Client: The target is a STAS domain-containing protein: MKIPILRLGNILLASIQVDLTDQDALEFQSDMLRMVTETDASGVVIDITALDVVDSFLAQTFNDIATMVQLLGAEVVLCGMQPAVAVTLVEMGRQLVGVETALNLDRGMEKINLRLKARQGSAPKEDRDDG

The starting minibinder is: QRRRTREERRALVRRALASSPFRSLSSRKSRIARSLLPIAAETDNPRRRRRLAYNILELVRPEDPAVRRLFAELLRALLR

Here is the predicted structure of the unmutated complex.
Amino acid sequence: MKIPILRLGNILLASIQVDLTDQDALEFQSDMLRMVTETDASGVVIDITALDVVDSFLAQTFNDIATMVQLLGAEVVLCGMQPAVAVTLVEMGRQLVGVETALNLDRGMEKINLRLKARQGSAPKEDRDDG
Amino acid sequence: QRRRTREERRALVRRALASSPFRSLSSRKSRIARSLLPIAAETDNPRRRRRLAYNILELVRPEDPAVRRLFAELLRALLR
């Protein structure tokens, strides 16, 4: 199964609507990394409102995606994490270190835009133009 | 010294990822390096490639001398 990744200006959005097999999660990771590099995205928002359960592999995959997207120079926000999922991640010893979270998609989009505005004064994407 | 082509950079990365010293990395570091080093090799902008290569090295921080040598050689190759 393939998770669509939408381009909203310089922000990539993915909404995960169903449980993912391990292979689906790896495919999503690969697709996200490719899209960030191809579009030179400044931000990524991942909405997991529809996920009732997150297992150890999916949690690892989200953490890896966040780390790698940040290394590629983009901001990342994960939104819509249900309370039960958040508790499960803590109990598993999994924390999304360095990843901003938001209550829902609306707050996630607001947060990613605020983070991008804050970075304009620092100019972290200095090598974007290959022209 | 002449600039390396994208294909030459890909081949160097592919060889490094298949090497014995690379396999000694922790699971997390290996997953990240396997995902991002090919992207660095495909990046034509030398400033972006350089920044990505350094970010990967900073995360991995190899302690094994053989892995450190591998990454030093890889970094030198990607910076060209």

Consultant: All structures here are predicted, and each verdict on binding comes from scoring those modelled interfaces, not from measurement.

Client: What does L36W/R47T do?

Consultant: It is far inferior to the start by the score. Binder Leu36 rests against target Met68, Leu71 and Leu72, while Arg47 only grazes the target. The variant has no reliable pose. Tryptophan may be too bulky for that hydrophobic patch, though the replacements cannot be separated.

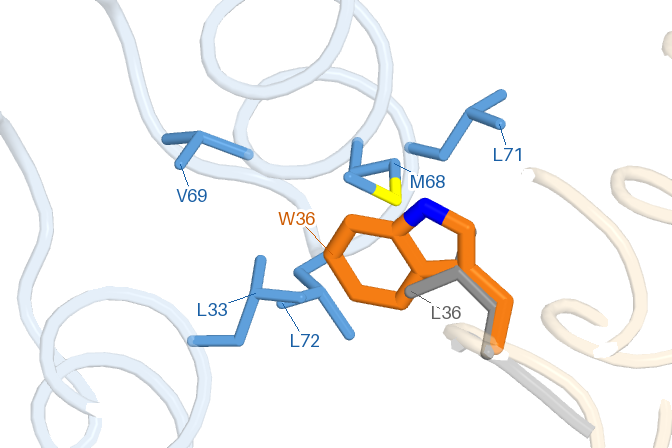
L36W laid onto the earlier pose near target Met68, Leu71 and Leu72, with the old side chain gray, the new orange and target residues blue. Throughout, dashed lines are the polar contacts of just the one model drawn; the text goes by what most predictions agree on, which may be fewer bonds.

Client: And I32K/R49N?

Consultant: By the score it is far inferior, with no dependable placement. Binder Ile32 packs against target Met68, whereas Arg49 has no stable contact. Putting a charge against that nonpolar side chain is the likelier problem.

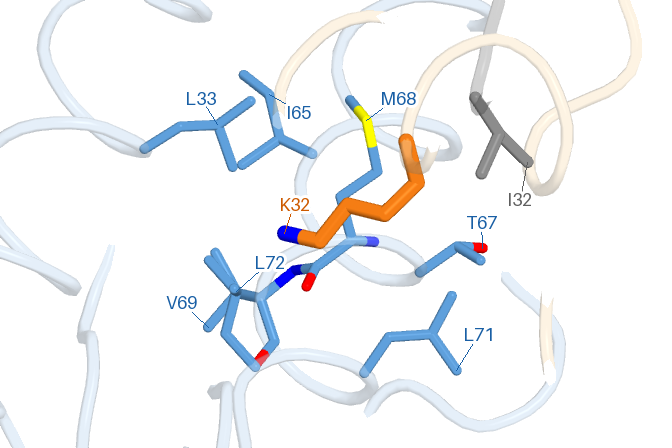
I32K laid onto the earlier pose near target Thr67, Met68 and Leu71.

Client: What about R31T/N55H?

Consultant: Far inferior by the score, and its position on the target is uncertain. Binder Arg31 lies against target Gln60 and forms a salt bridge with Asp64, which short, neutral threonine cannot reproduce. Binder Asn55 touches target Leu71 and hydrogen-bonds to its backbone, a geometry histidine may not match.

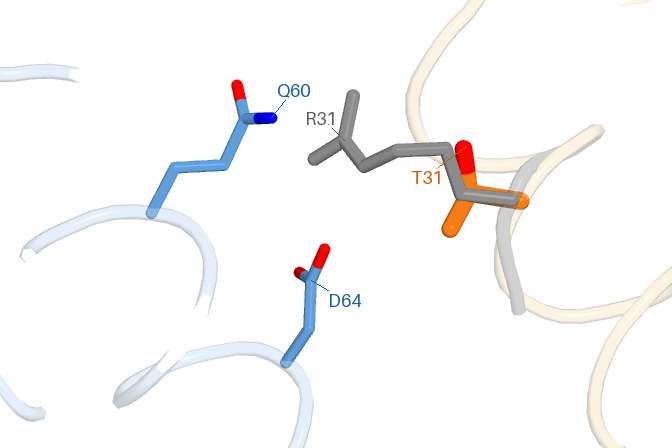
R31T laid onto the earlier pose near target Gln60 and Asp64.

Client: How does R48H/R51W fare?

Consultant: The score rates it far inferior, and no convincing pose emerges. Binder Arg48 forms a salt bridge with target Asp40 and leans on Asp127, which Arg51 merely brushes. Histidine and tryptophan probably suit these acidic neighbors less well.

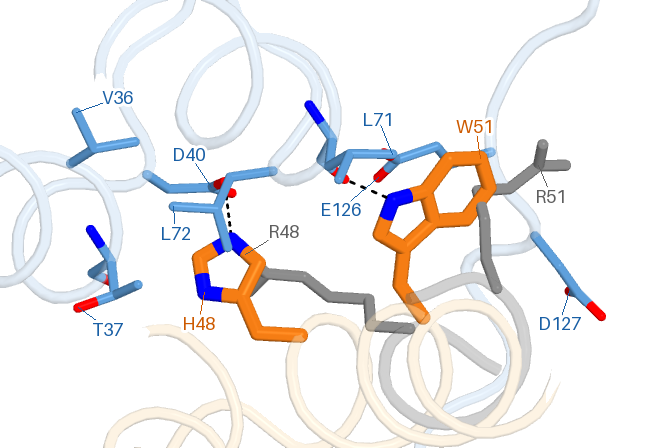
R48H/R51W near target Asp40, Glu126 and Asp127.

Client: And R50K/Y54R?

Consultant: Superior by the score, so it becomes the current lead. Neither binder position touches the target steadily, before or after. Binder Leu59 gains contact with target Leu71, but the contacts do not explain how the replacements bring that about.

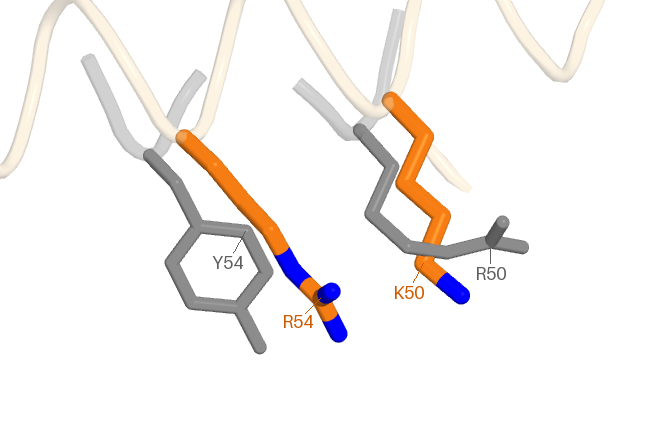
R50K/Y54R, with no target residue near enough to draw.

Client: What comes of S35E/T43M?

Consultant: It is far superior by the score and takes over as the current lead. Binder Glu35 keeps serine's packing against target Met68 but loses its hydrogen bond to Gln29. Binder Met43 skims target Thr37 and Leu72, where threonine had no stable contact.

Elsewhere, binder Ile32 gains target Thr67, binder Leu52 gains target Leu71, and binder Arg48 hydrogen-bonds to the backbone of target Thr37. This suggests a closer overall fit, for which neither replacement can take sole credit.

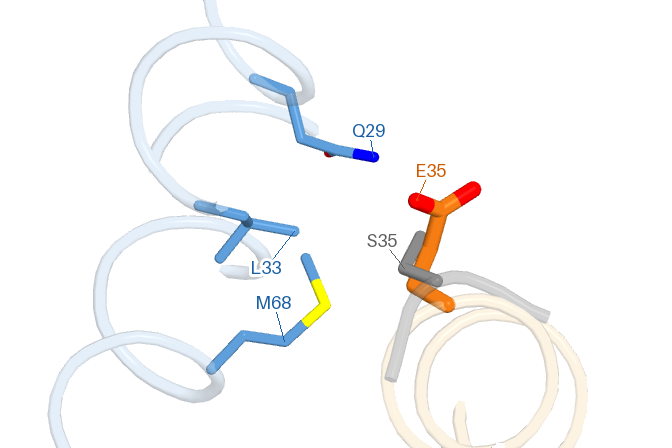
S35E near target Gln29, Leu33 and Met68.

Client: What about I39Y/R48L?

Consultant: Far inferior to the current lead by the score. Binder Tyr39 retains isoleucine's contacts with target Leu33 and Thr37, adding Arg34 and a hydrogen bond to the Ser30 backbone. Binder Leu48, however, gives up arginine's salt bridge to target Asp40 and its bond to the Thr37 backbone. Other contacts come and go, but the additions evidently do not make up for the losses.

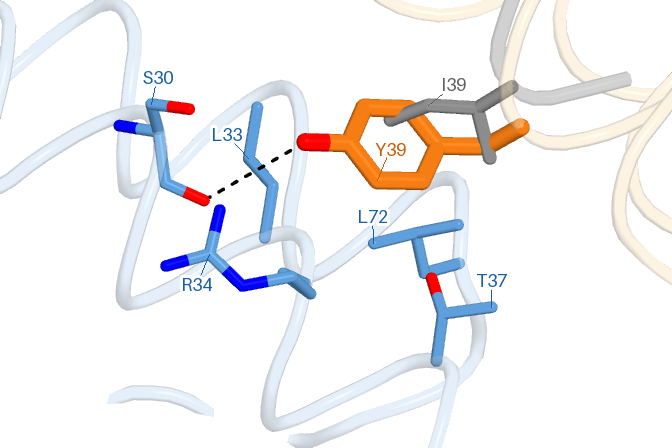
I39Y near target Ser30, Leu33, Arg34 and Thr37.

Client: And E35D/R48N?

Consultant: That variant is far inferior by the score and lacks a trustworthy pose. Aspartate shortens the binder side chain lying on target Met68, perhaps bringing charge too close. Asparagine cannot supply binder Arg48's salt bridge to target Asp40. Either could matter.

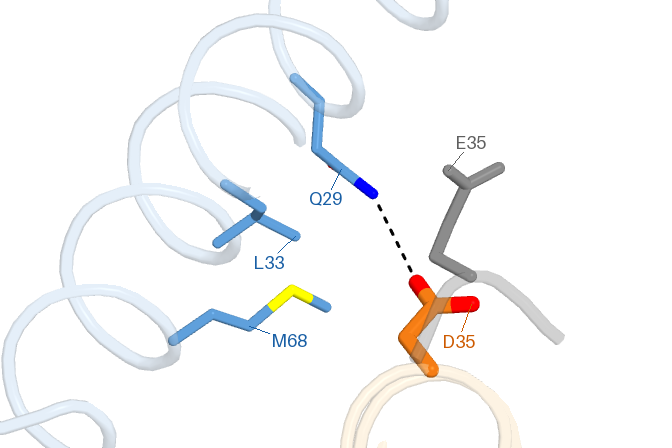
E35D near target Gln29, Leu33 and Met68.

Client: How about R51Q/L52I?

Consultant: Inferior by the score. Binder Gln51 loses arginine's faint touch on target Leu72. Binder Ile52 keeps target Leu72 but loses Leu71, perhaps because isoleucine branches nearer the backbone than leucine. Binder Arg48 also loses its bond to the target Thr37 backbone and its packing on Asp40.

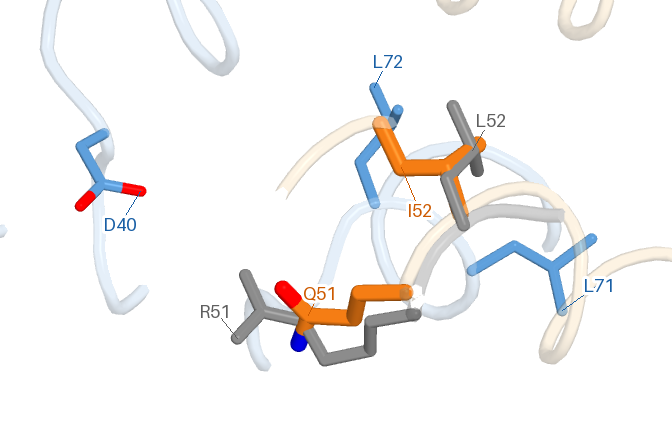
R51Q/L52I near target Asp40, Leu71 and Leu72.

Client: What does R3G/R28A give?

Consultant: The score places it as inferior. Binder position 3 has no lasting target contact either way. Binder Arg28 hydrogen-bonds to target Thr67, and alanine's methyl group cannot, which plausibly explains the decline.

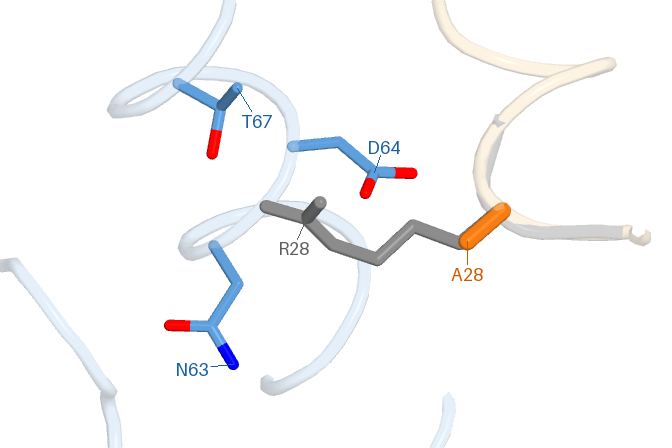
R28A near target Asn63, Asp64 and Thr67.

Client: And R31H/L36F?

Consultant: Far inferior by the score, without a settled pose. Histidine is shorter than binder Arg31 and mostly neutral, so it is a poor salt-bridge partner for target Asp64. Phenylalanine may also crowd target Met68, Leu71 and Leu72, where binder Leu36 fits.

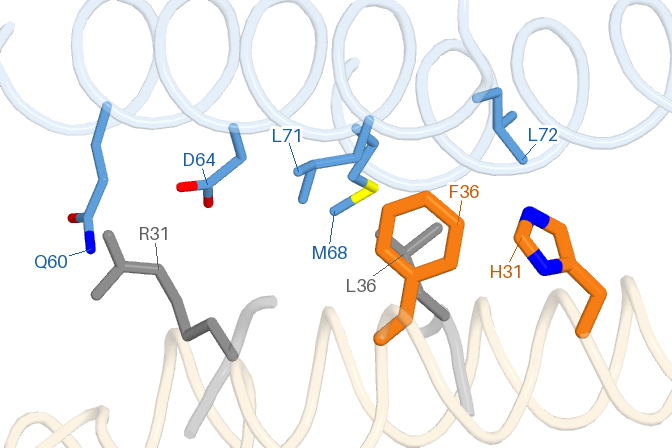
R31H/L36F near target Gln60, Asp64, Met68, Leu71 and Leu72.

Client: What about R31Y/L36F?

Consultant: Also far inferior by the score, and again the placement is unreliable. Tyrosine is longer than histidine but offers no positive charge to target Asp64. Since both variants carry binder Phe36, the cost at position 31 remains unknown.

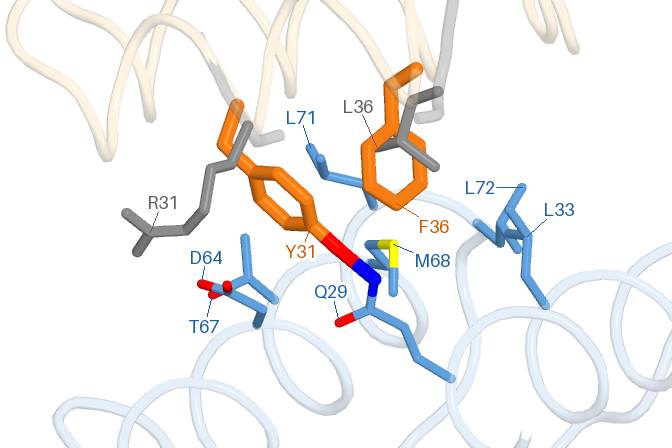
R31Y/L36F near target Asp64, Met68, Leu71 and Leu72.

Client: How does R28Q/I39Y do?

Consultant: It comes out far inferior by the score. Binder Gln28 loses the hydrogen bond to target Thr67 and only brushes Gln60 and Asp64. Binder Tyr39 adds target Arg34 to Leu33 and Thr37, and binder Met43 settles on Thr37, yet binder Leu52 and Leu59 both leave target Leu71. Leu59 loses that contact in both Tyr39 variants, so the ring may shift the binder.

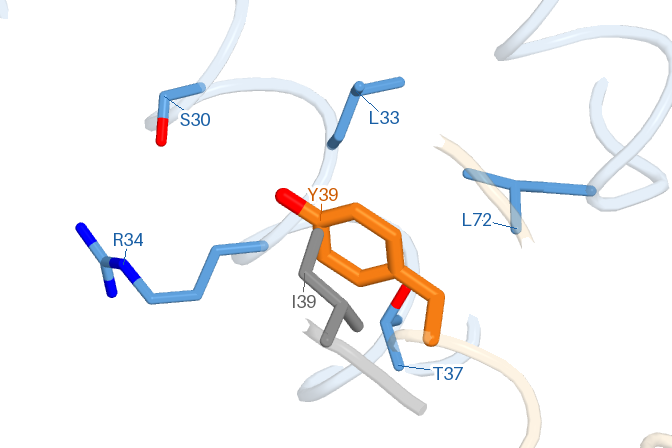
I39Y near target Leu33, Arg34 and Thr37.

Client: And Q1P/R76A?

Consultant: About level by the score, so the current lead stays. Neither binder position holds a target contact before or after, consistent with the lack of effect.

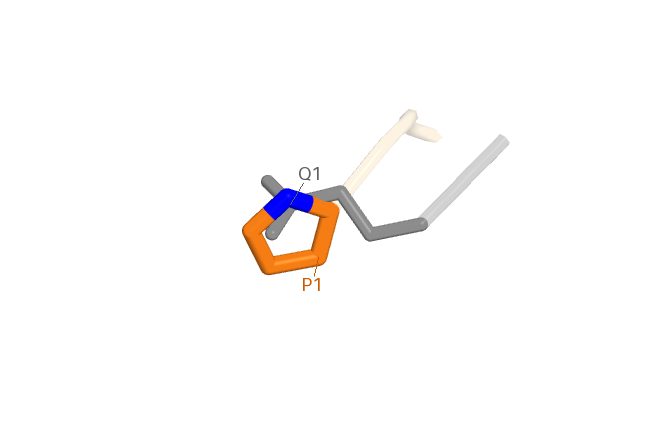
Q1P, with no target residue near enough to draw.

Client: What happens with S20I/E35R?

Consultant: It is superior by the score and becomes the current lead. Binder position 20 still makes no stable target contact. Binder Arg35 keeps glutamate's contact with target Met68 and adds Leu33, while binder Met43 now packs on target Thr37. Arginine's long hydrocarbon stem may span the two nonpolar residues, although a contribution from Ile20 cannot be excluded.

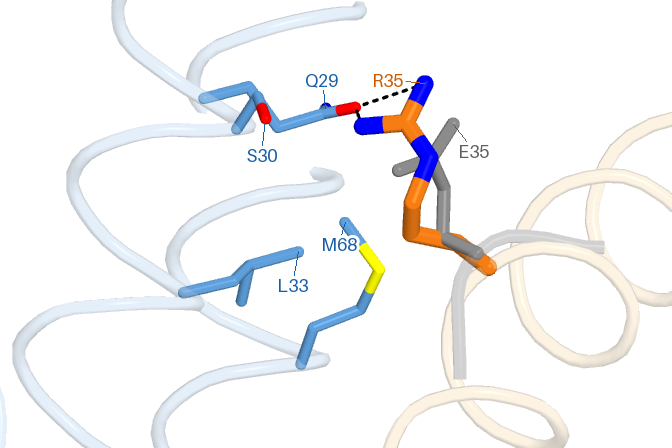
E35R near target Gln29, Leu33 and Met68.

Client: What about M43V/R48Y?

Consultant: By the score, far inferior. The shorter binder Val43 loses methionine's contact with target Thr37. Binder Tyr48 touches target Leu72 and bonds to its backbone, abandoning arginine's links to Asp40 and Thr37. Binder Leu59 gains target Thr67, but binder Ile39 leaves Thr37 and binder Leu52 leaves target Leu71. Losing so much around Thr37 probably outweighs the new contacts.

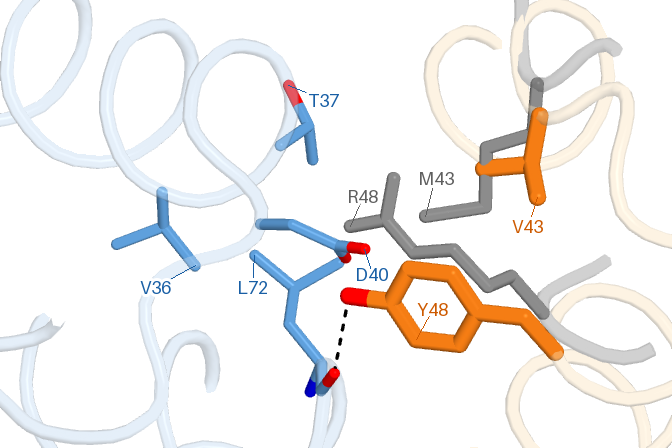
M43V/R48Y near target Thr37, Asp40 and Leu72.

Client: And L36F/L52Y?

Consultant: Far inferior by the score, with no credible pose. Binder Leu36 and Leu52 both rest on target Leu71 and Leu72, and aromatic rings may overfill that shared space. Every variant with a ring at position 36 fares badly, though each carries another replacement.

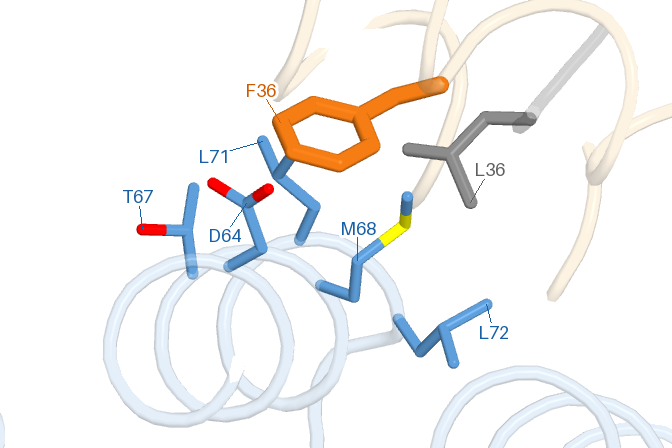
L36F near target Met68, Leu71 and Leu72.

Client: Which design is best overall?

Consultant: The current lead, which differs from the start by S20I/S35R/T43M/R50K/Y54R. It is far superior to the start by the score, and its interface is confidently predicted. Its sequence is: QRRRTREERRALVRRALASIPFRSLSSRKSRIARRLLPIAAEMDNPRRRKRLARNILELVRPEDPAVRRLFAELLRALLR

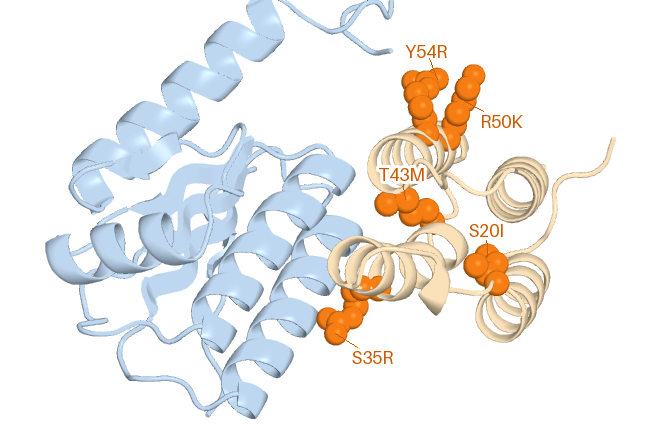
The final complex, with the target pale blue, the binder pale orange and side chains differing from the start as orange spheres.

Client: What does this target want from a binder?

Consultant: The predictions favor aliphatic side chains over the target's helical patch of Leu33, Met68, Leu71 and Leu72, supplied by binder Ile32, Leu36, Ile39, Leu52 and Leu59. They also favor long, flexible side chains alongside: binder Arg35 on target Leu33 and Met68, and binder Met43 on target Thr37.

Around that patch, they favor keeping the polar anchors. Binder Arg31 and Arg48 pair with target Asp64 and Asp40, binder Arg28 bonds to target Thr67, and binder Asn55 bonds to the backbone of target Leu71.

They disfavor aromatic rings at binder positions 36, 39 and 52, a charge at 32, and giving up the arginines at 28, 31 or 48. Because the replacements come in pairs, each of these preferences remains an inference.